The target is acyl carrier protein from Bacillota.

Target sequence: MLQGGESMDAKEIYAKLNELVAEKTGGQQVAPDTNLADLGLDSLDRADVMMRIEDEFSIQFTEEEMTGIATLSDLEKCIEKKLAD

Starting binder sequence: SDDDDREREEVREILRFLRRKIRNFLEDRDEEQRAKIRRFLRRFIERIIRRLEDNDDETMREVARLLRRLHEKIERTDSFDDLFEAVEEIIAVV

Predicted structure:
Amino acid sequence: MLQGGESMDAKEIYAKLNELVAEKTGGQQVAPDTNLADLGLDSLDRADVMMRIEDEFSIQFTEEEMTGIATLSDLEKCIEKKLAD
Amino acid sequence: SDDDDREREEVREILRFLRRKIRNFLEDRDEEQRAKIRRFLRRFIERIIRRLEDNDDETMREVARLLRRLHEKIERTDSFDDLFEAVEEIIAVV
């Protein structure tokens, strides 16, 4: 995957996140401050998206992160942090 | 030893998370939702296996082998009760 591909900025990360979420929302675009629960994404959908993110970006979320991230913006920030380390 | 204890507790927490997700789905009867649950479980279990299969700790490698068998069972079973019980037994190994 994108090992060493830590050049993605927030815009690119949001674009990828919307692609992944679109499979679950039927193509609806999601604003950054949107609470994922409000999209009809249950905890399964969220965990699945997060695991696909792990594979896509070659990162790992903690269990706390898997259960505690509420908005798309929070998720994007967490991804940026993981990529920067 | 403190690092070993912390790693084992992290693995227990991950397995408890898995168990909790299986339990939450025991009441789902919709076939579309059940297919979604199977995809989640397969991906999540494979994620855990990748972390554990080359671990220096023999107990962690045994957990990975048990999870591989569970992973195969997901394809063949309609019973999430059976999957829940299997995860319970794996937690007991850690």

Every structure here is computed rather than measured, so read each effect on binding as a prediction.

## Design 1: Q33H and R47G

The starting binder is the first template, and making Q33H and R47G in its helix 2 is predicted to impair binding. Neither sequence docks convincingly, so contacts cannot explain the result. Glycine generally weakens helices, which may play a part.

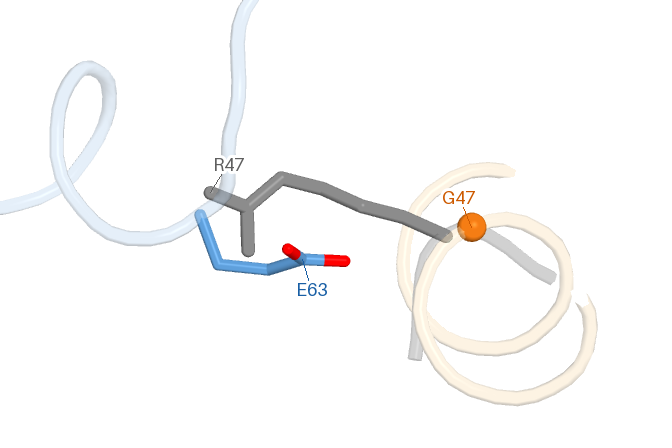
R47G near target E63, with the old binder laid onto the new pose, the old side chain in gray, the new residue in orange and the target's in blue. These views use one predicted model apiece and draw its polar contacts as dashes; the discussion ignores those that don't recur across predictions.

## Design 2: F25Y and F44L

Pairing F25Y in helix 1 with F44L in helix 2 is expected to hurt. One mutation adds a hydroxyl to an aromatic ring, and the other swaps a ring for a branched chain. The binder's placement remains too uncertain to say which matters.

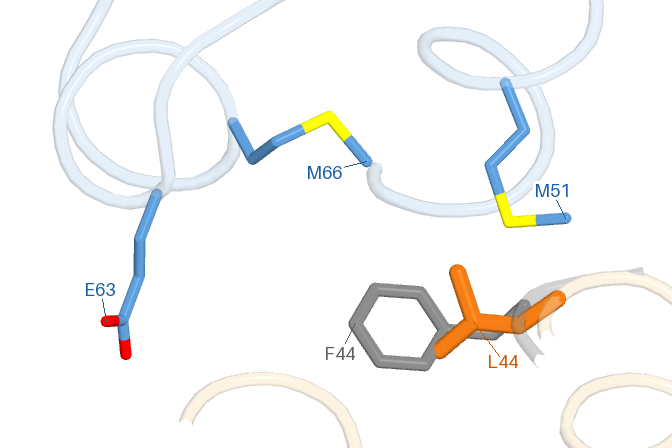
F44L with target M51, E63 and M66.

## Design 3: F17V, F25Y and R47K

With F17V and F25Y in helix 1 and R47K in helix 2, the design is inferior by the score. Valine is smaller than phenylalanine and less suited to a helix, while lysine preserves arginine's charge. No reliable binding mode connects these changes to the outcome.

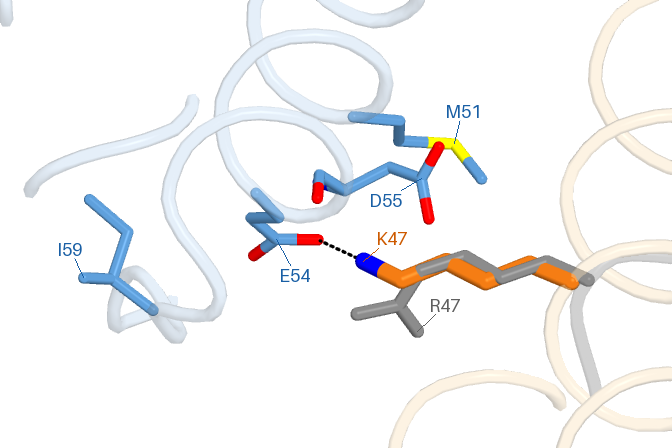
R47K with target M51, E54, D55 and I59, the old binder laid onto the new pose.

## Design 4: F44A and R47A

F44A and R47A together are predicted to destabilize the complex. They strip an aromatic ring and a positive charge from helix 2. Alanine suits a helix but offers a partner little surface, though the docking is too unsettled to identify any lost contact.

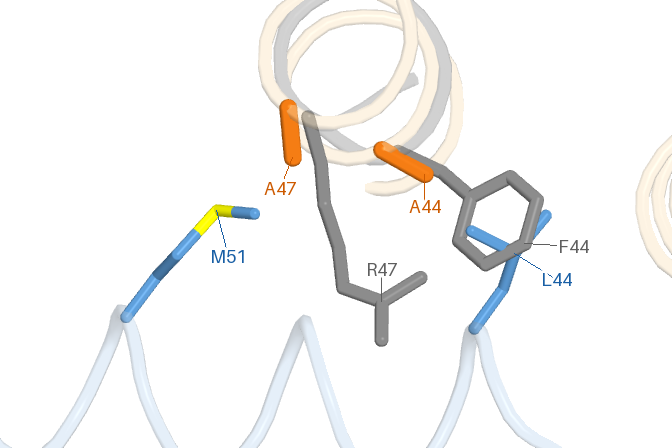
R47A and F44A with target L44 and M51, the old binder superposed on the new pose.

## Design 5: K21R and F25M

In helix 1, the combination of K21R and F25M is expected to hurt. Binder position 21 stays positive and position 25 stays hydrophobic. The model still cannot place the binder with confidence, leaving the cause open.

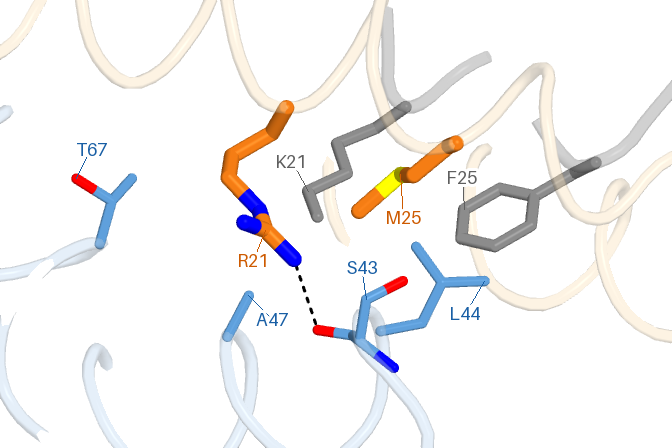
K21R and F25M with target S43, L44, A47 and T67.

## Design 6: F40M and R43M

Introducing F40M and R43M into helix 2 is predicted to impair binding. Flexible, neutral methionines replace a rigid ring and a positive charge. Either loss could matter, but there are no trustworthy contacts to compare.

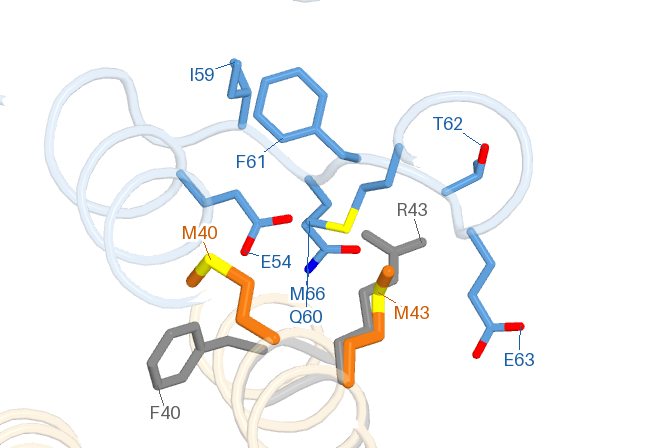
R43M and F40M with target E54, I59, Q60, F61, T62, E63 and M66, the old binder laid onto the new pose.

## Design 7: F25L and R43V

The design carrying F25L in helix 1 and R43V in helix 2 is inferior by the score. Both side chains shrink and a positive charge disappears, with no dependable pose to interpret. The starting binder remains the template.

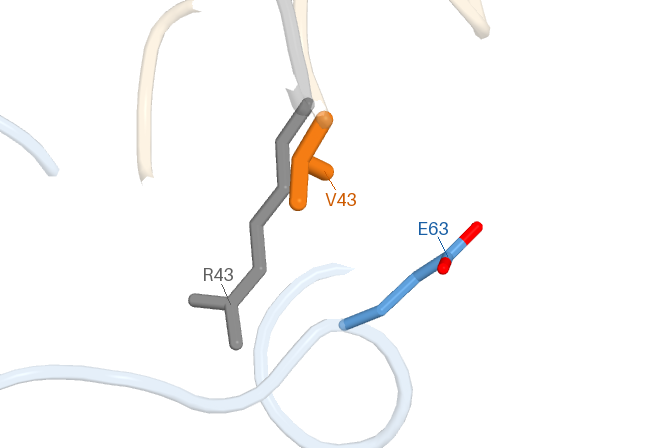
R43V near target E63, the old binder superposed on the new pose.

## Design 8: I14K and F44Y

I14K in helix 1 and F44Y in helix 2 are predicted to stabilize the complex. The binder now adopts a well-defined pose. Its K14 lies against target E63 and forms a salt bridge with it, while its Y44 rests on target M51 and hydrogen-bonds to the same glutamate.

Isoleucine and phenylalanine have no side-chain group that can pair with a carboxylate, so the new amine and hydroxyl plausibly help locate the binder on this acidic surface. Their separate contributions are unknown, and both enter the template.

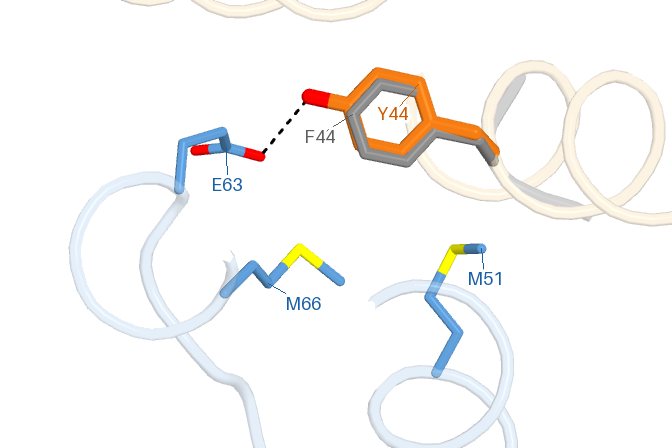
F44Y with target M51, E63 and M66.

## Design 9: F17V and F25Y

Making F17V and F25Y in helix 1 is predicted to impair binding severely. In the template, binder F17 packs against target E63 and T67, and binder F25 against target L44. After the mutations, the pose is no longer reliable. Valine may be too short to fill the ring's place, and a hydroxyl may be unwelcome beside leucine, but the pair does not separate these possibilities.

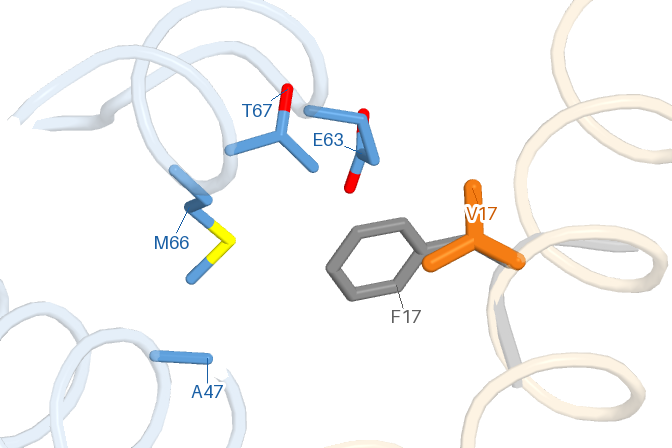
F17V with target A47, E63, M66 and T67, the variant laid onto the template's pose.

## Design 10: K36A and I37V

The neighboring helix 2 mutations K36A and I37V are expected to hurt badly. Binder K36 forms a salt bridge with target D45 in the template, and both original side chains lean on target L44. The variant has no convincing placement. Removing a charge pair while thinning the hydrophobic contact probably loosens this end of the interface.

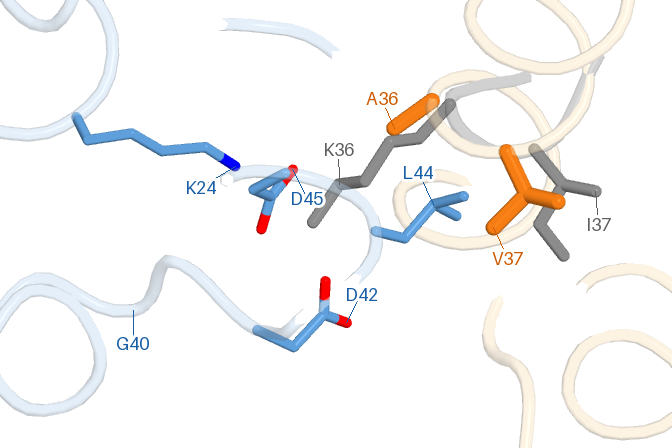
K36A and I37V with target K24, G40, D42, L44 and D45, the variant laid onto the template's pose.

## Design 11: Q33M and K36R

Q33M and K36R, both in helix 2, are predicted to improve binding. Binder R36 keeps the lysine's contact with target L44 and its salt bridge to D45, and adds a bridge to target D42. Binder M33 only grazes target D42 and L44, much as the glutamine grazes D42.

Arginine's broad guanidinium group can span neighboring carboxylates, which offers a reasonable explanation, although a contribution from methionine cannot be excluded. Both mutations are carried forward.

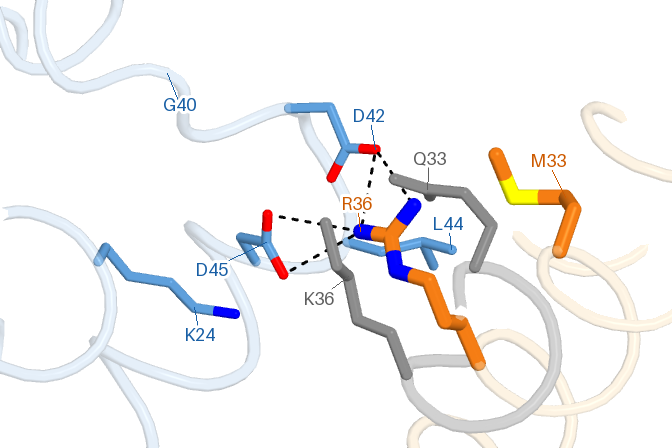
K36R and Q33M with target K24, G40, D42, L44 and D45.

## Design 12: N24E and R47K

With N24E in helix 1 and R47K in helix 2, the design is superior by the score. Binder N24 has no lasting target contact, whereas the longer E24 hydrogen-bonds to target S43. Binder K47 retains the arginine's packing on target M51 and E54 and its salt bridge to E54. It gives up a bridge to target E63 and a hydrogen bond to the F61 backbone, and pairs with target D55.

The surrounding network shifts as well. Binder K14 switches its salt bridge from target E63 to E54, and binder E13 settles against target T62 and hydrogen-bonds to the E63 backbone. The links from binder Y44 to target E63 and from binder R50 to target D55 disappear. The benefit may come from this rearrangement as a whole, and the design becomes the template.

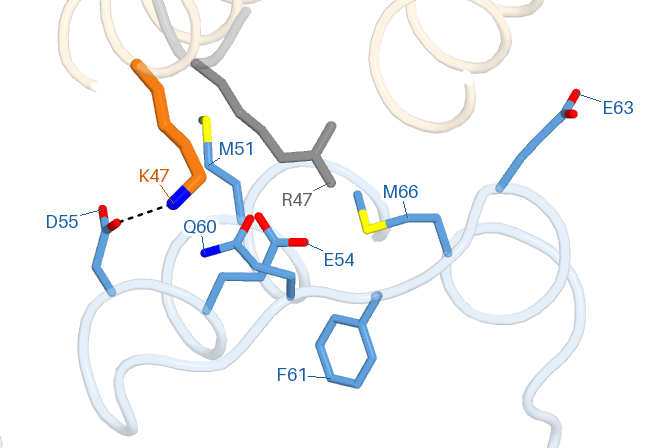
R47K with target M51, E54, D55, Q60, F61, E63 and M66.

## Design 13: R16Q and R43W

R16Q in helix 1 and R43W in helix 2 are predicted to destabilize the complex greatly. Binder R43 bridges to target D48 and packs on M51, despite lying near the target's positive R52. Tryptophan loses that bridge, contacts target A47, M50, M51 and M66, and hydrogen-bonds to E54.

Binder Q16 loses the arginine's faint contact with target E63, and binder E13 disengages from target T62 and E63. The added hydrophobic packing apparently cannot make up for the polar interactions lost.

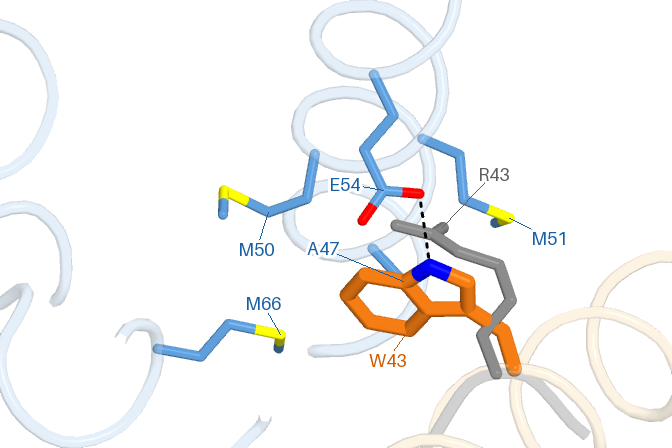
R43W with target A47, M50, M51, E54 and M66, the old binder laid onto the new pose.

## Design 14: E24D and R43Y

Combining E24D in helix 1 with R43Y in helix 2 is expected to hurt substantially. Binder D24 loses the hydrogen bond to target S43, probably because aspartate is a methylene shorter. Binder Y43 stays on target M51 but trades the D48 salt bridge for a hydrogen bond to target D55. Reach at one position and charge at the other may both matter.

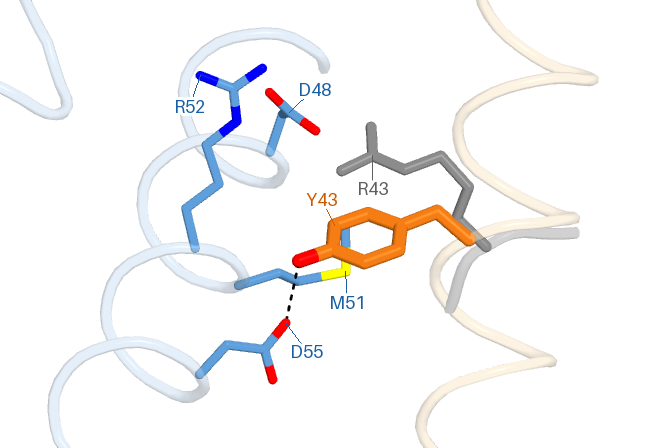
R43Y with target D48, M51, R52 and D55.

## Design 15: R16M and R36Q

The design with R16M in helix 1 and R36Q in helix 2 is far inferior by the score. Binder Q36 forfeits the salt bridges to target D42 and D45 and merely brushes L44. Binder M16 lacks the arginine's light touch on target E63, and binder E13 again lets go of target T62 and E63. Removing positive charge opposite these acidic patches is a likely cost.

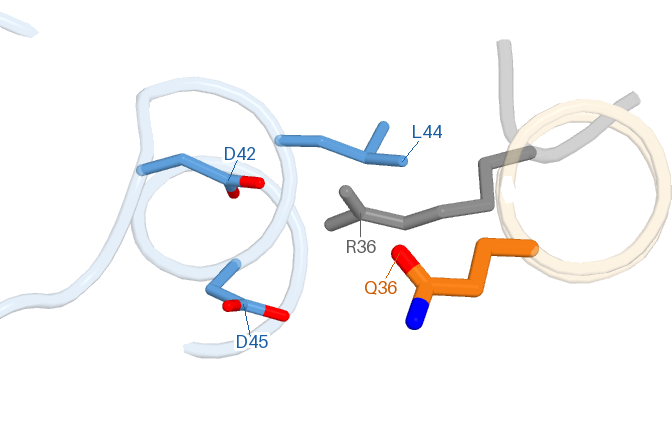
R36Q with target D42, L44 and D45.

## Design 16: R20F and I37V

R20F in helix 1 and I37V in helix 2 are predicted to leave binding essentially unchanged. Binder F20 keeps contact with target T67 but loses the arginine's packing and salt bridge with E63. The smaller V37 only skims target L44, where isoleucine packs against it. The contacts do not explain why these losses are tolerated, and the template stays as it is.

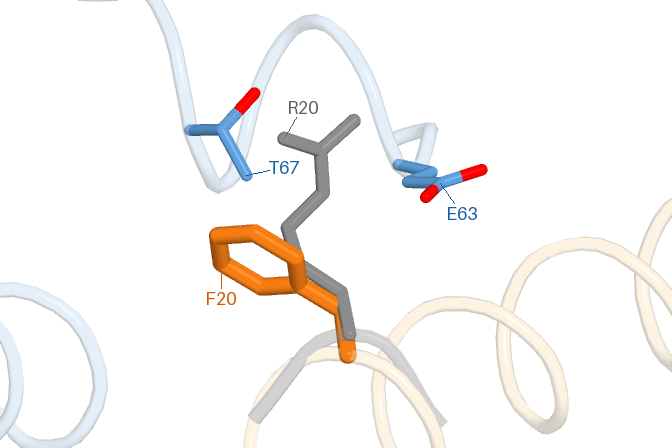
R20F with target E63 and T67.

## Design 17: K14M, F17H and R36F

Together, K14M and F17H in helix 1 and R36F in helix 2 are predicted to impair binding sharply. In the template, binder K14 bridges to target E54 and hydrogen-bonds to Q60, binder F17 nestles among target A47, E63, M66 and T67, and binder R36 pairs with target D42 and D45.

The variant cannot be placed reliably. It puts nonpolar groups where charges pair and a more polar ring where phenylalanine packs, and any of these changes could be responsible.

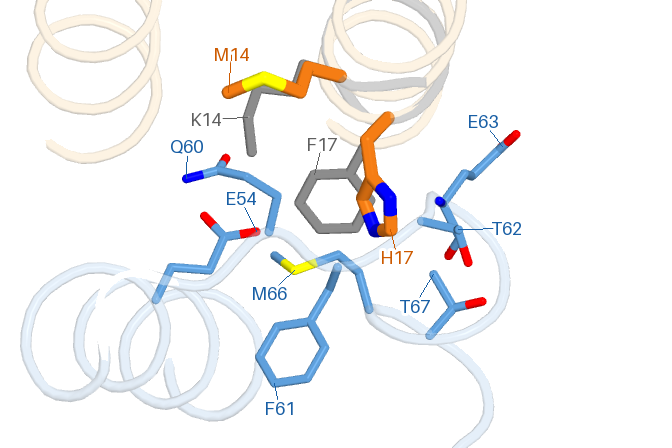
F17H and K14M with target E54, Q60, F61, T62, E63, M66 and T67, the variant laid onto the template's pose.

## Design 18: R16K, K21L and I37V

R16K and K21L in helix 1, joined by I37V in helix 2, are expected to help. Binder K16 packs against target E63 and forms a salt bridge, where arginine makes only glancing contact. Binder L21 exchanges the lysine's hydrogen bond to target S43 for hydrophobic contact with target L44, which V37 now hardly reaches.

Elsewhere, binder R20 gains a hydrogen bond to target T67, while binder F25 leaves target L44 and binder K47 leaves target M51. The new charge pair and leucine packing plausibly outweigh the losses. All three mutations join the template. Since I37V is tolerated here and in design 16, K36A looks the likelier source of trouble in design 10.

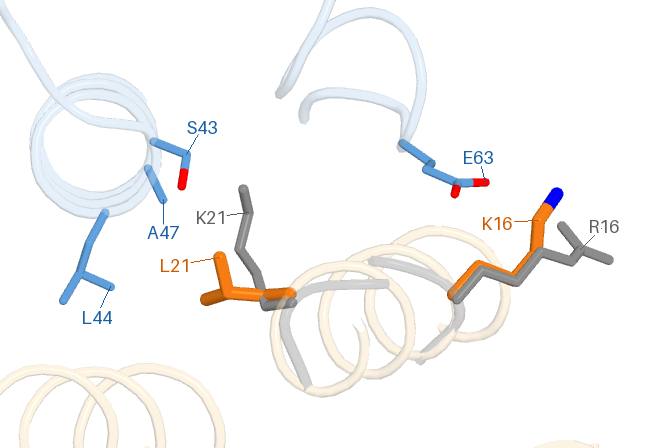
K21L and R16K with target S43, L44, A47 and E63.

## Design 19: R20F, R36D and Y44L

Making R20F in helix 1 with R36D and Y44L in helix 2 is predicted to destabilize the complex. Binder F20 still rests on target T67 but loses the hydrogen bond to it and the salt bridge to E63. Binder D36 still touches target L44, but its negative charge cannot pair with D42 and D45. The binder's L44 packs on target M51, as the tyrosine does.

Binder K16 also loses its salt bridge, and binder R43 its contact with target M51. Binder L21 shifts from target L44 to A47, while binder F25 and K47 regain their earlier packing. With packing largely redistributed, the lost charge pairs are the probable cost, and the mutations are not kept.

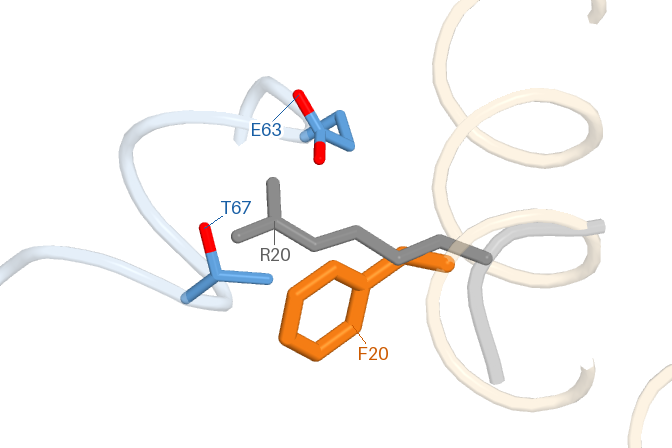
R20F with target E63 and T67.

## What the target wants from a binder

Design 18 is the best overall, far superior to the starting binder by the score and with a confidently modeled interface. It carries I14K, R16K, K21L, N24E, Q33M, K36R, I37V, F44Y and R47K.

Final binder sequence: SDDDDREREEVREKLKFLRRLIREFLEDRDEEMRARVRRFLRRYIEKIIRRLEDNDDETMREVARLLRRLHEKIERTDSFDDLFEAVEEIIAVV

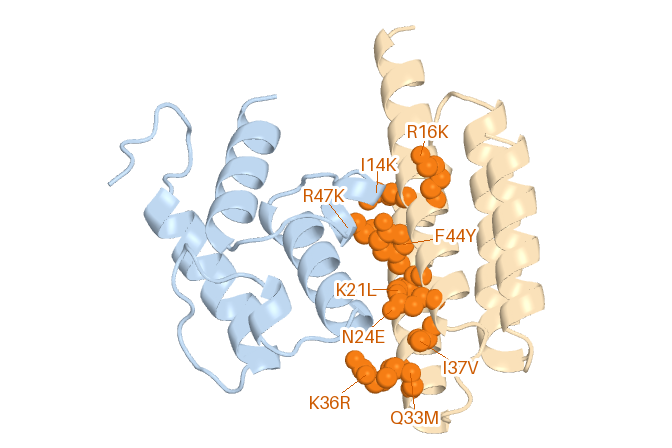
The whole final complex, with the target in pale blue, the binder in pale orange and the side chains that differ from the start as orange spheres.

The predictions favor a hydrophobic center built from binder helices 1 and 2. Aromatic F17 sits among target A47, E63, M66 and T67, and binder F40 covers target L44, A47, D48 and M51. Binder L21 and Y44 extend this surface over target L44 and M51, respectively.

Around that center, they favor positive side chains facing the target's acids: binder K14 with target E54, K16 and R20 with E63, R36 with D42 and D45, R43 with D48, and K47 with E54 and D55. Shape seems to count alongside charge, since the preferred designs use arginine at 36 but lysine at 16 and 47. At binder position 24, glutamate reaches target S43 where shorter side chains do not.

The predictions argue against removing the positive charge at binder position 36 or 43, even for a large aromatic, and against making position 17 smaller or more polar. Every design that replaces binder F25 also fares worse, although its target contact is absent from the final model. Positions 20 and 37 appear more forgiving. Because the mutations always come in groups, each of these preferences is an inference from computed combinations.